# Design review: a minibinder against NlpE

The target was the copper resistance protein NlpE from Bacteroidota.

Target sequence: MKTQILASALALTLLISCNKKDDNKRPIDTAAPEATAMVNSKSCYQYASDKDTVSMTLAMSANNANGELIYKLAEKDRNTGTFSGTFIGDTLFADYTFDSEGTSSVREAVFLKSGDKLIEGNGEMEERSNKMCFKNPKKISFDSATIVLVKEDCR

Starting binder sequence: QDEFQQEVFEEIAEEFFEARRDYQEKAGGDNDYFDPNNPAYQKFQEELSEEFQEEYEEFKEEWEKRRRQ

This is the structural model for those sequences.
């Protein structure tokens, strides 16, 4: 399992270079997510049980994702906020900025897209510079997720 | 290809989050480091996304080659 991507070091050196592409047209049918103008795909997702809801709006521009995310969990304070991040493959890696009990906080979040579902990833977290971060991102798990958001119509 | 997705996740997640943490630290005491309307964040997000999409595609290509051996 120790597959090393030799390009990872080279990719870091290329991050500084502007990758300029000259697009006369925006082919949409190529299956690869491409930036289409500012018209982002917009989707809504919800998890609901008898006592809990989690609601997300998701706006995409190419692989970049932004939106609102609200946790209304019966045993916990309501979290209301926004996230911003990027899909790499089927996984959304994001930062979630939210209010809880009148205090603003930031934490890392991951979601695995599987069909019309977004499965929340779980892992041990620790505080770094006023942000709650995954302590070991390689150990984030989706297998025992309680929160699985399902795509629905937006209103 | 669950094994492929797991290897991609394990190889990429730490690097991707570290890059975002580094951006946050360099932004300094501003609460809006991840605001999609912030031009500095927009530029960072575009560049980071492009880099990691390229890394993902290269890893995927190598994975597919290895499978055919």
């Amino acid at each position: 399992m120790k597959t090393q991507i030799l390009a990872s070091a080279l990719a870091l050196t290329l991050l500084i270079s502007c990758n300029k592409k000259d697009d006369n047209k925006r082919p949409i049918d190529t299956a690869a997510p491409e930036a289409t103008a500012m018209v982002n795909s917009k989707s809504c997702y919800q998890y609901a049980s008898d006592k809990d809801t989690v609601s997300m709006t998701l706006a995409m521009s190419a692989n970049n994702a932004n939106g609102e995310l609200i946790y209304k969990l019966a045993e916990k304070d309501r979290n209301t906020g926004t996230f911003s991040g990027t899909f790499i493959g089927d996984t959304l890696f994001a930062d979630y900025t939210f209010d809880s009990e009148g205090t603003s906080s930031v934490r890392e979040a991951v979601f695995l897209k599987s069909g019309d579902k977004l499965i929340e990833g779980n892992g041990e977290m620790e505080e770094r510079s006023n942000k709650m971060c995954f302590k070991n991102p390689k150990k984030i798990s989706f297998d025992s997720a309680t929160i699985v958001l399902v795509k629905e119509d937006c209103r | 290809q669950d094994e492929f997705q797991q290897e991609v996740f394990e190889e990429i997640a730490e690097e991707f989050f570290e890059a975002r943490r580094d951006y946050q630290e360099k932004a300094g005491g501003d609460n809006d480091y991840f605001d999609p309307n912030n031009p500095a964040y927009q530029k960072f997000q575009e560049e980071l996304s492009e880099e990691f999409q390229e890394e993902y595609e290269e890893f995927k290509e190598e994975w597919e080659k290895r499978r055919r051996q």

All structures and shifts in binding described here were computed, and none was checked by experiment.

## Trial 1: E14D and E25T

Both changes fell in the binder's first helix, where Glu14 rested on target Pro137 and Glu25 grazed target Ser129. Given this pair, the binder was predicted to bind about as well as before, so the starting design remained the incumbent. Asp14 lay against target Pro137 and Lys138, while Thr25 made no lasting contact. The shorter acid apparently did the same job.

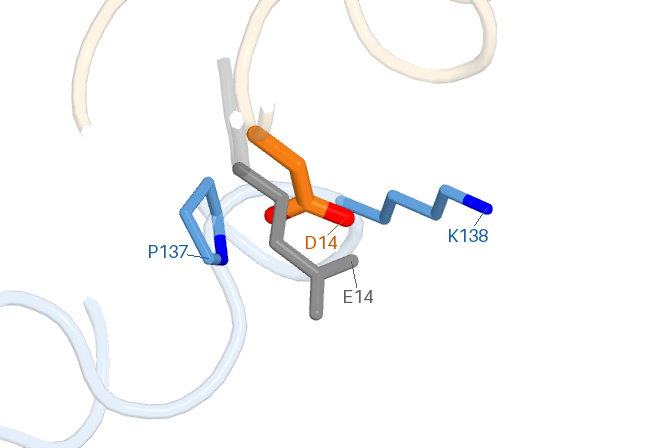
E14D, with the old side chain in gray, the new one in orange, and target Pro137 and Lys138 in blue. Throughout, dashed lines are the polar contacts of just the one model drawn; the description keeps to bonds found in a majority of the models.

## Trial 2: I12A and E55K

Binder Ile12, in the first helix, packed against target Ile88, and Glu55, in the second, against target Ser8. The changes seemed not to matter for predicted binding and were not kept. Ala12 only brushed target Ile88, and Lys55 had no regular partner, suggesting that neither original contact contributed much.

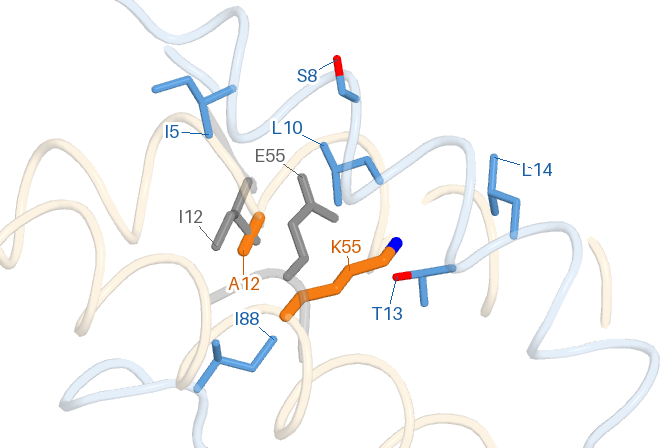
I12A and E55K, shown with target residues including Ile5, Ser8 and Ile88.

## Trial 3: E14W and Y56T

This trial replaced binder Glu14, which touched target Pro137, and second-helix Tyr56, which covered target Ile88 and Gly89. The computed binding outlook was strongly negative, and the incumbent stayed. In a shifted pose, Trp14 met target Asn136 and Pro137, while Thr56 scarcely reached target Ile88. Either the bulk of tryptophan or the loss of the tyrosine ring could have been responsible.

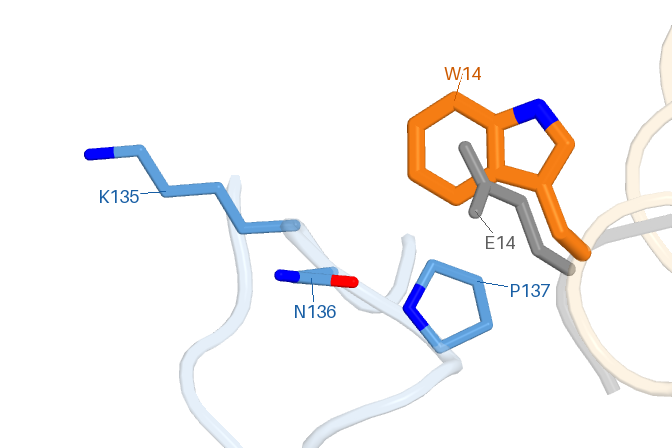
E14W near target Lys135, Asn136 and Pro137, with the old binder laid onto the new pose.

## Trial 4: Y41R and E51D

In the binder's second helix, Tyr41 packed against and hydrogen-bonded to target Ser84, and Glu51 touched target Leu15. With the incumbent as the baseline, the pair lowered predicted affinity and was dropped. Arg41 formed a salt bridge with target Asp95, and Asp51 lost contact. The binder moved, separating its Gln45 from target Asn64 and Gly85. The new charge pair may not have repaid these losses.

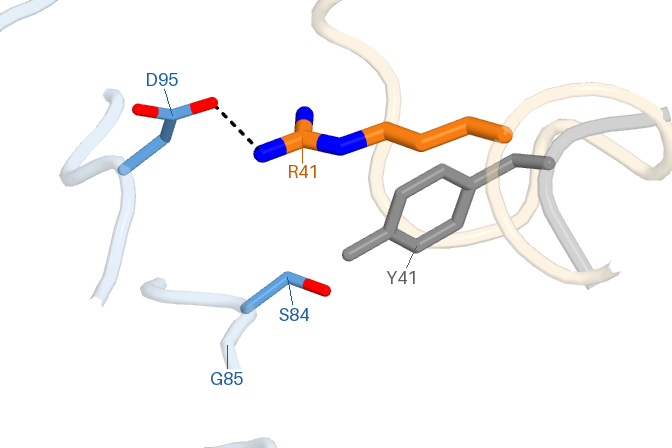
Y41R with target Ser84, Gly85 and Asp95.

## Trial 5: F17R and F52I

Binder Phe17, in the first helix, sat among target Phe93, Glu108, Val110, Phe134 and Pro137; Phe52, in the second, skimmed target Ile88. Per the model, binding moved downward, so the incumbent held. Ile52 kept the faint contact. In an altered pose, Arg17 paired with target Glu108 and bonded to the target's Phe134 backbone, but lay near the like charge of target Arg128. This largely hydrophobic patch probably suited a ring better than a charge, although the changes were not separated.

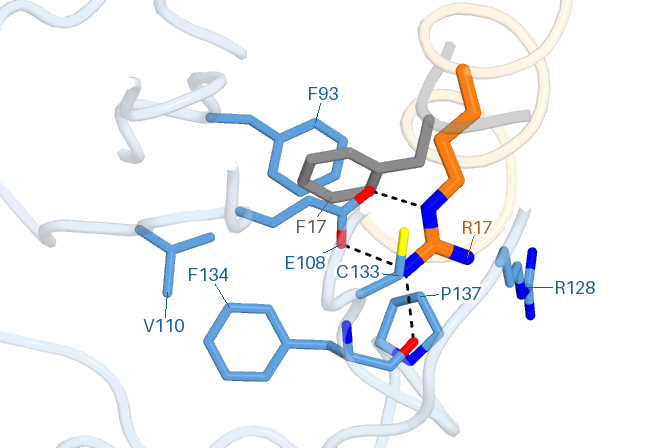
F17R among target Phe93, Glu108, Val110, Arg128, Phe134 and Pro137.

## Trial 6: F9H and Q45F

The binder's first-helix Phe9 nestled against target Thr91, Phe93, Ile140 and Phe142. Its second-helix Gln45 touched target Asn64 and hydrogen-bonded to target Ser84 and the Gly85 backbone. Given both changes, the binder was expected to bind far worse, and neither was retained.

The pose shifted. His9 still touched target Ile140 and Phe142 and bonded to the Pro137 backbone, but no longer packed against Thr91 or Phe93. Binder Phe45 found no stable partner. A polar ring in a hydrophobic site and the loss of glutamine's hydrogen bonds were both plausible costs.

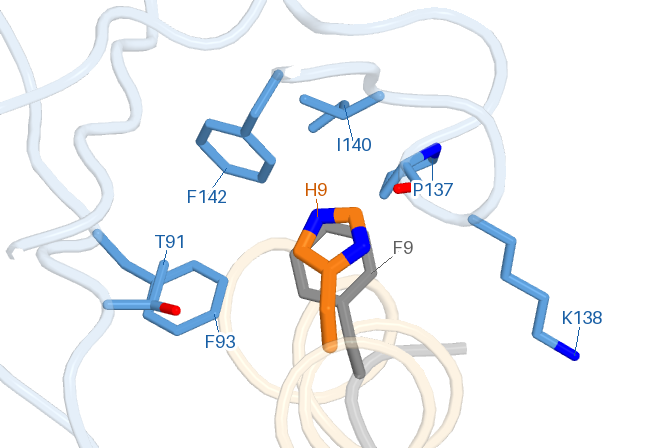
F9H with target Thr91, Phe93, Pro137, Ile140 and Phe142.

## Trial 7: F16I and Q53N

Binder Phe16, in the first helix, lay across target Thr86, Ile88 and Phe93. Gln53, in the second, touched target Asn63 and bonded to the backbone of target Phe87. The changes seemed to help predicted binding, and this design became the incumbent.

As the binder resettled, Ile16 kept target Ile88 and Phe93, and binder Phe17 gained target Ile140. Asn53 bonded to the backbone of both target Phe87 and Gly89 while packing against Ile88 between them. The smaller side chains may have allowed a closer fit, but neither could be credited alone.

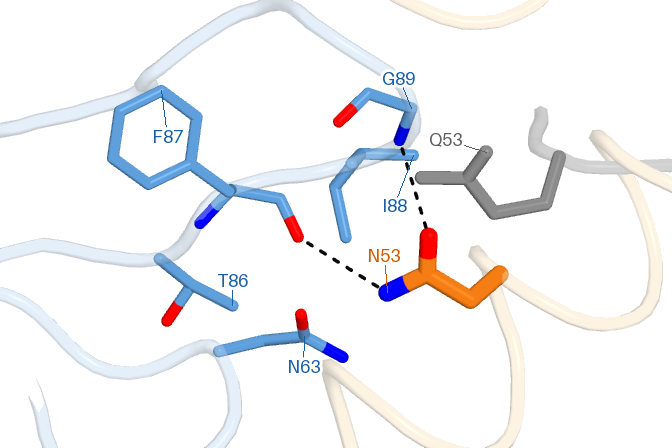
Q53N beside target Asn63, Phe87, Ile88 and Gly89.

## Trial 8: A13L and E55V

Binder Ala13, in the first helix, sat against target Phe93, while binder Glu55 by now had no persistent contact. The modelled outlook for binding was negative, and the pair was set aside. Leu13 still touched target Phe93 and Val55 stayed free, but the binder shifted and its Phe9 lost target Thr91, Phe93 and Ile140. Leucine may have acted as a wedge where only a small side chain fitted.

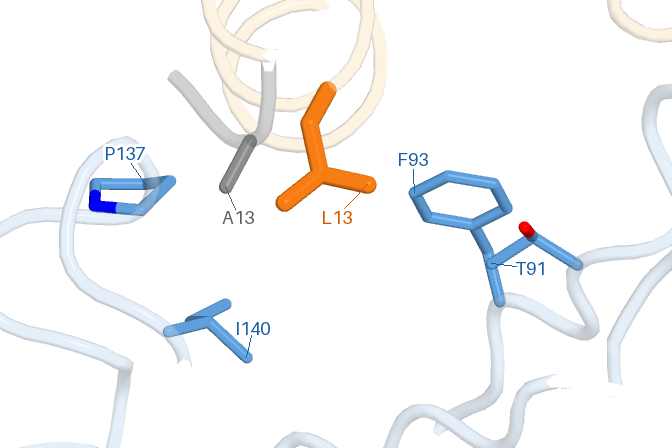
A13L with target Thr91, Phe93, Pro137 and Ile140.

## Trial 9: Q1M and N31P

At the binder's N terminus, Gln1 made a backbone hydrogen bond to target Asp143; Asn31, in the loop between the helices, had no settled partner. Against the incumbent, the changes raised predicted affinity, and both were carried forward.

Met1 kept the bond and added packing against target Leu112 and Phe142. In the adjusted pose, binder Tyr41 also bonded to the backbone of target Ser84. Methionine plausibly extended the hydrophobic interface, though Pro31, still off the target, might have helped by stiffening the loop.

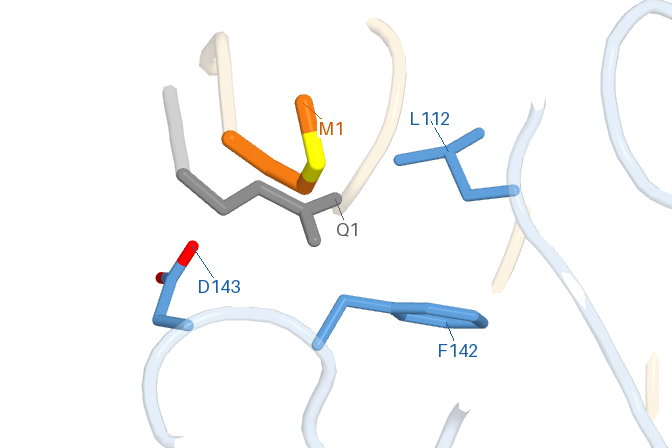
Q1M beside target Leu112, Phe142 and Asp143.

## Trial 10: Q6R and R20M

In the binder's first helix, Gln6 made no regular contact. Its Arg20 touched target Ala94, formed a salt bridge with target Asp95 and bonded to the backbone of target Ser84. Per the model, binding moved upward, making this the incumbent.

Arg6 bonded to the backbone of target Lys138 and Ile140, and Met20 lay on target Phe93 and Ala94. The pose changed, and binder Tyr33 engaged target Asp95 and Lys131. Arginine's hydrogen bonds and methionine's nonpolar packing could each have helped outweigh the lost salt bridge.

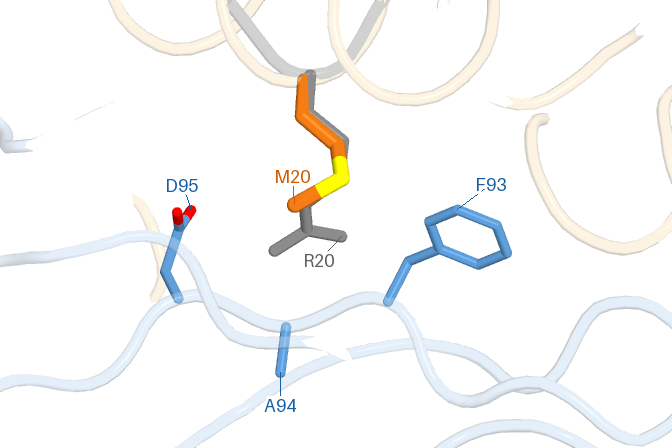
R20M near target Phe93, Ala94 and Asp95, with the old binder superimposed on the new pose.

## Trial 11: Y41F and F59I

Binder Tyr41 packed against target Ser84 and bonded to its side chain and backbone. Phe59, later in the same helix, had no consistent contact. With these changes the binder was predicted to bind worse, so the incumbent stood. Phe41 retained the packing without the hydrogen bonds, Ile59 stayed unengaged, and binder Tyr33 lost contacts with target Asp95 and Lys131. The missing hydroxyl was a likely cause, though an indirect effect of F59I remained possible.

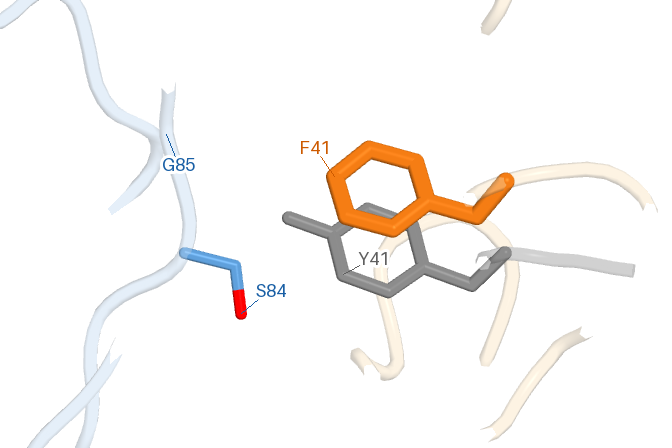
Y41F next to target Ser84 and Gly85.

## Trial 12: E11S and L48F

The binder's first-helix Glu11 had no stable partner, and its second-helix Leu48 lightly touched target Thr86 and Ile88. In the prediction, the pair seemed to hurt binding, and it was discarded. Ser11 remained free, while Phe48 packed against both target residues. The binder shifted, however, and lost contacts with target Pro137, Asn63 and the Ser84 backbone. The larger ring may have gained local packing at the expense of the wider fit.

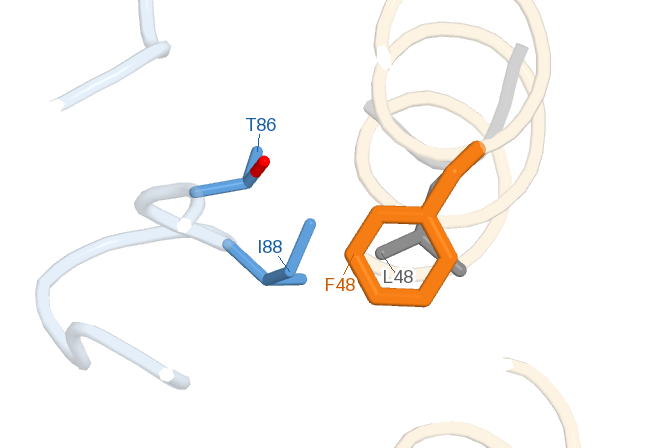
L48F with target Thr86 and Ile88.

## Trial 13: E7F and F59V

Neither Glu7, in the binder's first helix, nor Phe59, in its second, held on to the target. The predicted binding outlook was negative, leaving the incumbent in place. The replacements made no lasting contact either; binder Phe34 reached target Ser84, while binder Tyr41 lost a hydrogen bond to it. The contacts explained little, although this trial and trial 11 together suggested that Phe59 might support the binder's own fold.

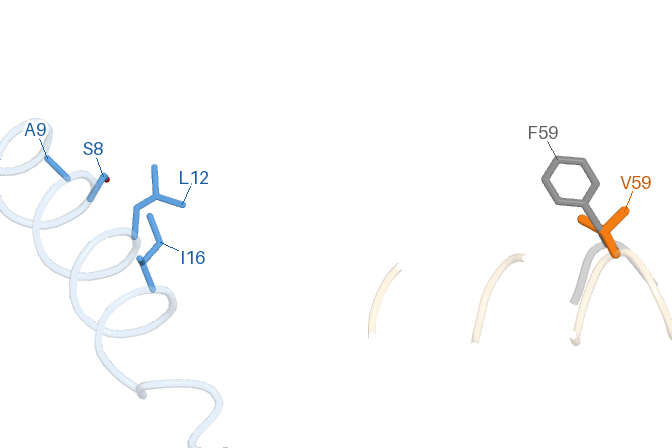
F59V, shown with target Ser8, Ala9, Leu12 and Ile16.

## Trial 14: F9A and E50D

Binder Phe9 still occupied the site formed by target Thr91, Phe93, Ile140 and Phe142, whereas second-helix Glu50 had no regular partner. Relative to the incumbent, the changes sharply lowered computed affinity and were rejected. Ala9 merely grazed target Thr91 and Phe142, and Asp50 stayed free. The pose slipped, costing binder Met1, Phe17 and Arg21 contacts as well. As with F9H, removing the large hydrophobic ring was the likeliest explanation.

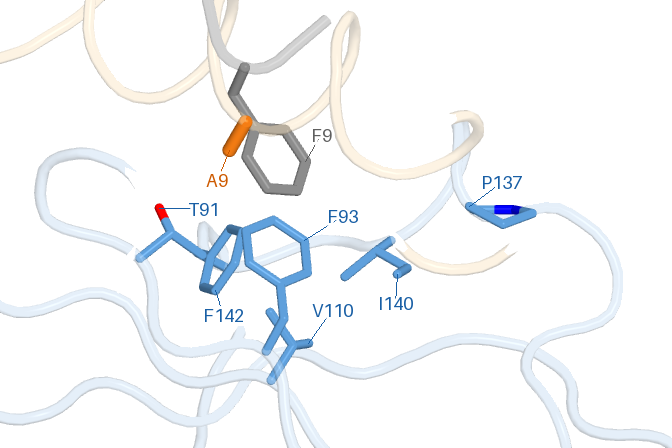
F9A among target Thr91, Phe93, Val110, Ile140 and Phe142.

## Trial 15: M20R and F52I

Binder Met20 lay on target Phe93 and Ala94, and binder Phe52 now packed against target Ile88. Modelled binding moved steeply downward, and the incumbent was kept. Ile52 still met target Ile88, and Arg20 recovered its bonds to target Ser84 and Asp95, but in the shifted pose binder Tyr33 lost Asp95. Arginine may have displaced the tyrosine. That agreed with trial 10, although F52I had also accompanied a decline in trial 5 and could have shared the blame.

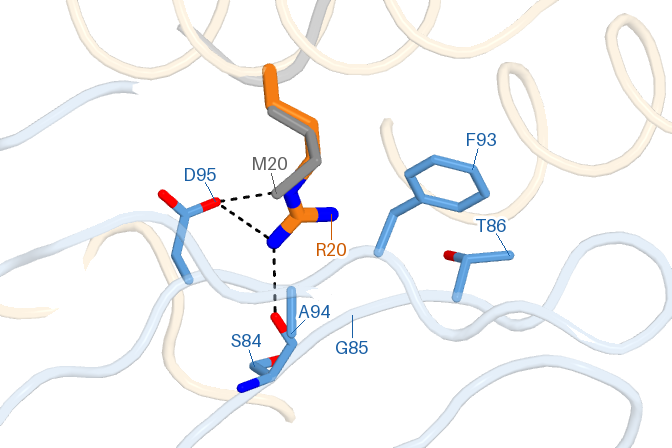
M20R near target Ser84, Phe93, Ala94 and Asp95, with the old binder laid onto the new pose.

## Trial 16: E11L and E55F

Binder Glu11 lacked a lasting contact, and binder Glu55 only brushed target Leu12. Given these hydrophobic replacements, the binder was expected to bind much as before, so they were not adopted. Leu11 stayed unengaged and Phe55 skimmed target Ile5, while the pose moved and shed some contacts elsewhere. Both positions appeared too peripheral for added hydrophobic surface to pay.

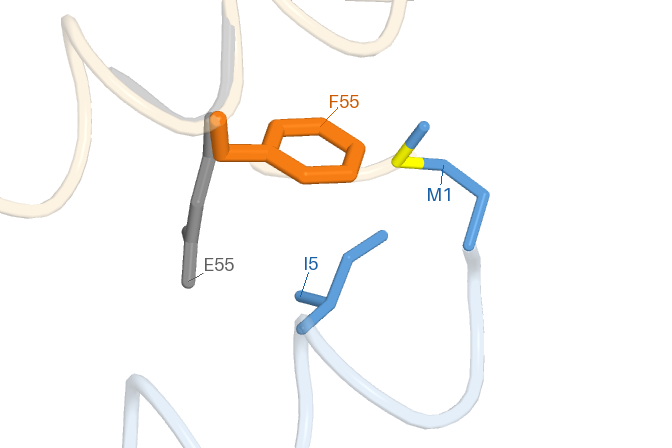
E55F near target Met1 and Ile5, with the old binder superimposed on the new pose.

## Trial 17: E11N and E47F

Binder Glu11 and second-helix Glu47 both lacked a steady partner on the target. The changes seemed to hurt predicted binding badly and were not kept. The variant could not be placed reliably on the target, so no contacts could explain the result. Asparagine's low helix propensity might have unsettled the first helix, but that was conjecture.

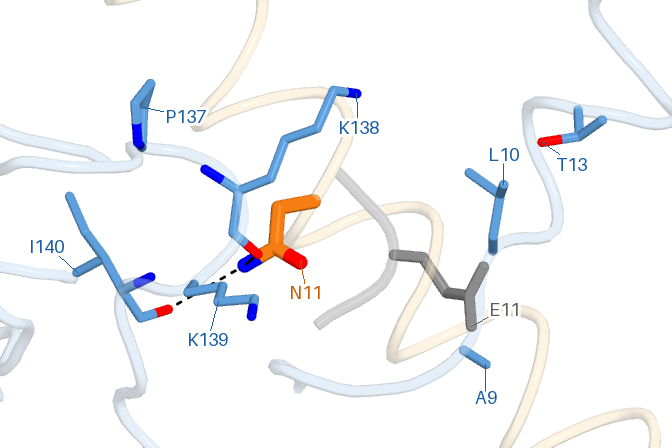
E11N, drawn with target residues including Ala9, Leu10, Pro137 and Lys138.

## Trial 18: R6K and E46Q

Binder Arg6 bonded to the backbone of target Lys138 and Ile140, while second-helix Glu46 made no regular contact. With the incumbent as the baseline, the pair reduced predicted affinity and was dropped. Neither new residue held the target, and as the pose shifted, binder Tyr33 and Tyr41 lost contacts. Lysine preserved the charge, so arginine's reach and its several hydrogen-bond donors were probably what mattered.

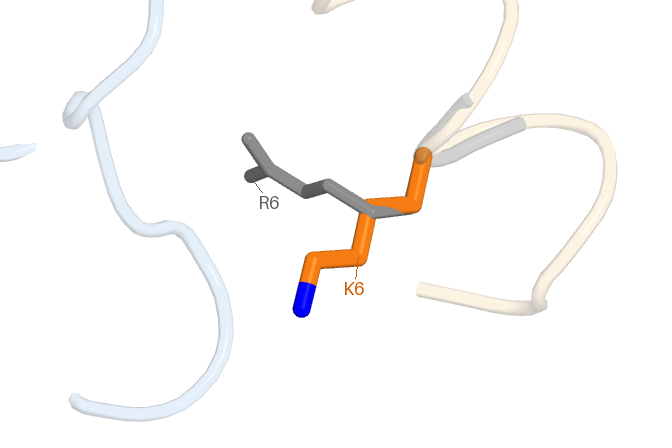
R6K, with the old binder laid onto the new pose and no target residue close enough to draw.

## The resulting design

The best design came from trial 10. It carried Q1M, Q6R, F16I, R20M, N31P and Q53N, had a confidently modelled interface, and was predicted to bind far better than the starting design.

Final binder sequence: MDEFQREVFEEIAEEIFEAMRDYQEKAGGDPDYFDPNNPAYQKFQEELSEEFNEEYEEFKEEWEKRRRQ

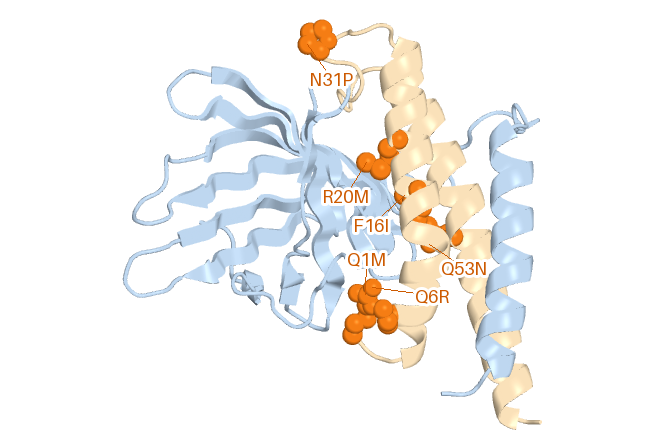
The whole final complex, with the target in pale blue, the binder in pale orange and side chains that differ from the start as orange spheres.

## What the predictions favored

Because changes came in pairs, preferences at single positions remained inferences. The predictions favored a hydrophobic first-helix face over the target surface around Phe93, Ile140 and Phe142. On the binder, that meant phenylalanine at 9 and 17, a small residue at 13, isoleucine at 16, and methionine at 1 and 20.

Around this core, they favored hydrogen bonds, often to the target's backbone: binder Arg6 to target Lys138 and Ile140, binder Tyr41 to target Ser84, binder Gln45 to target Gly85, and binder Asn53 to target Phe87 and Gly89. Binder Arg21 formed a salt bridge with target Glu108 but was never varied.

The binder changes that the predictions argued against were polar or small replacements for the core rings, extra bulk at 13 or 48, and arginine at 17, 20 or 41, despite the salt bridges it formed. They also supported keeping the aromatic residues at 52, 56 and 59. Positions 12, 25 and 55 tolerated some change, but lying outside the interface did not guarantee that a residue was safe to replace.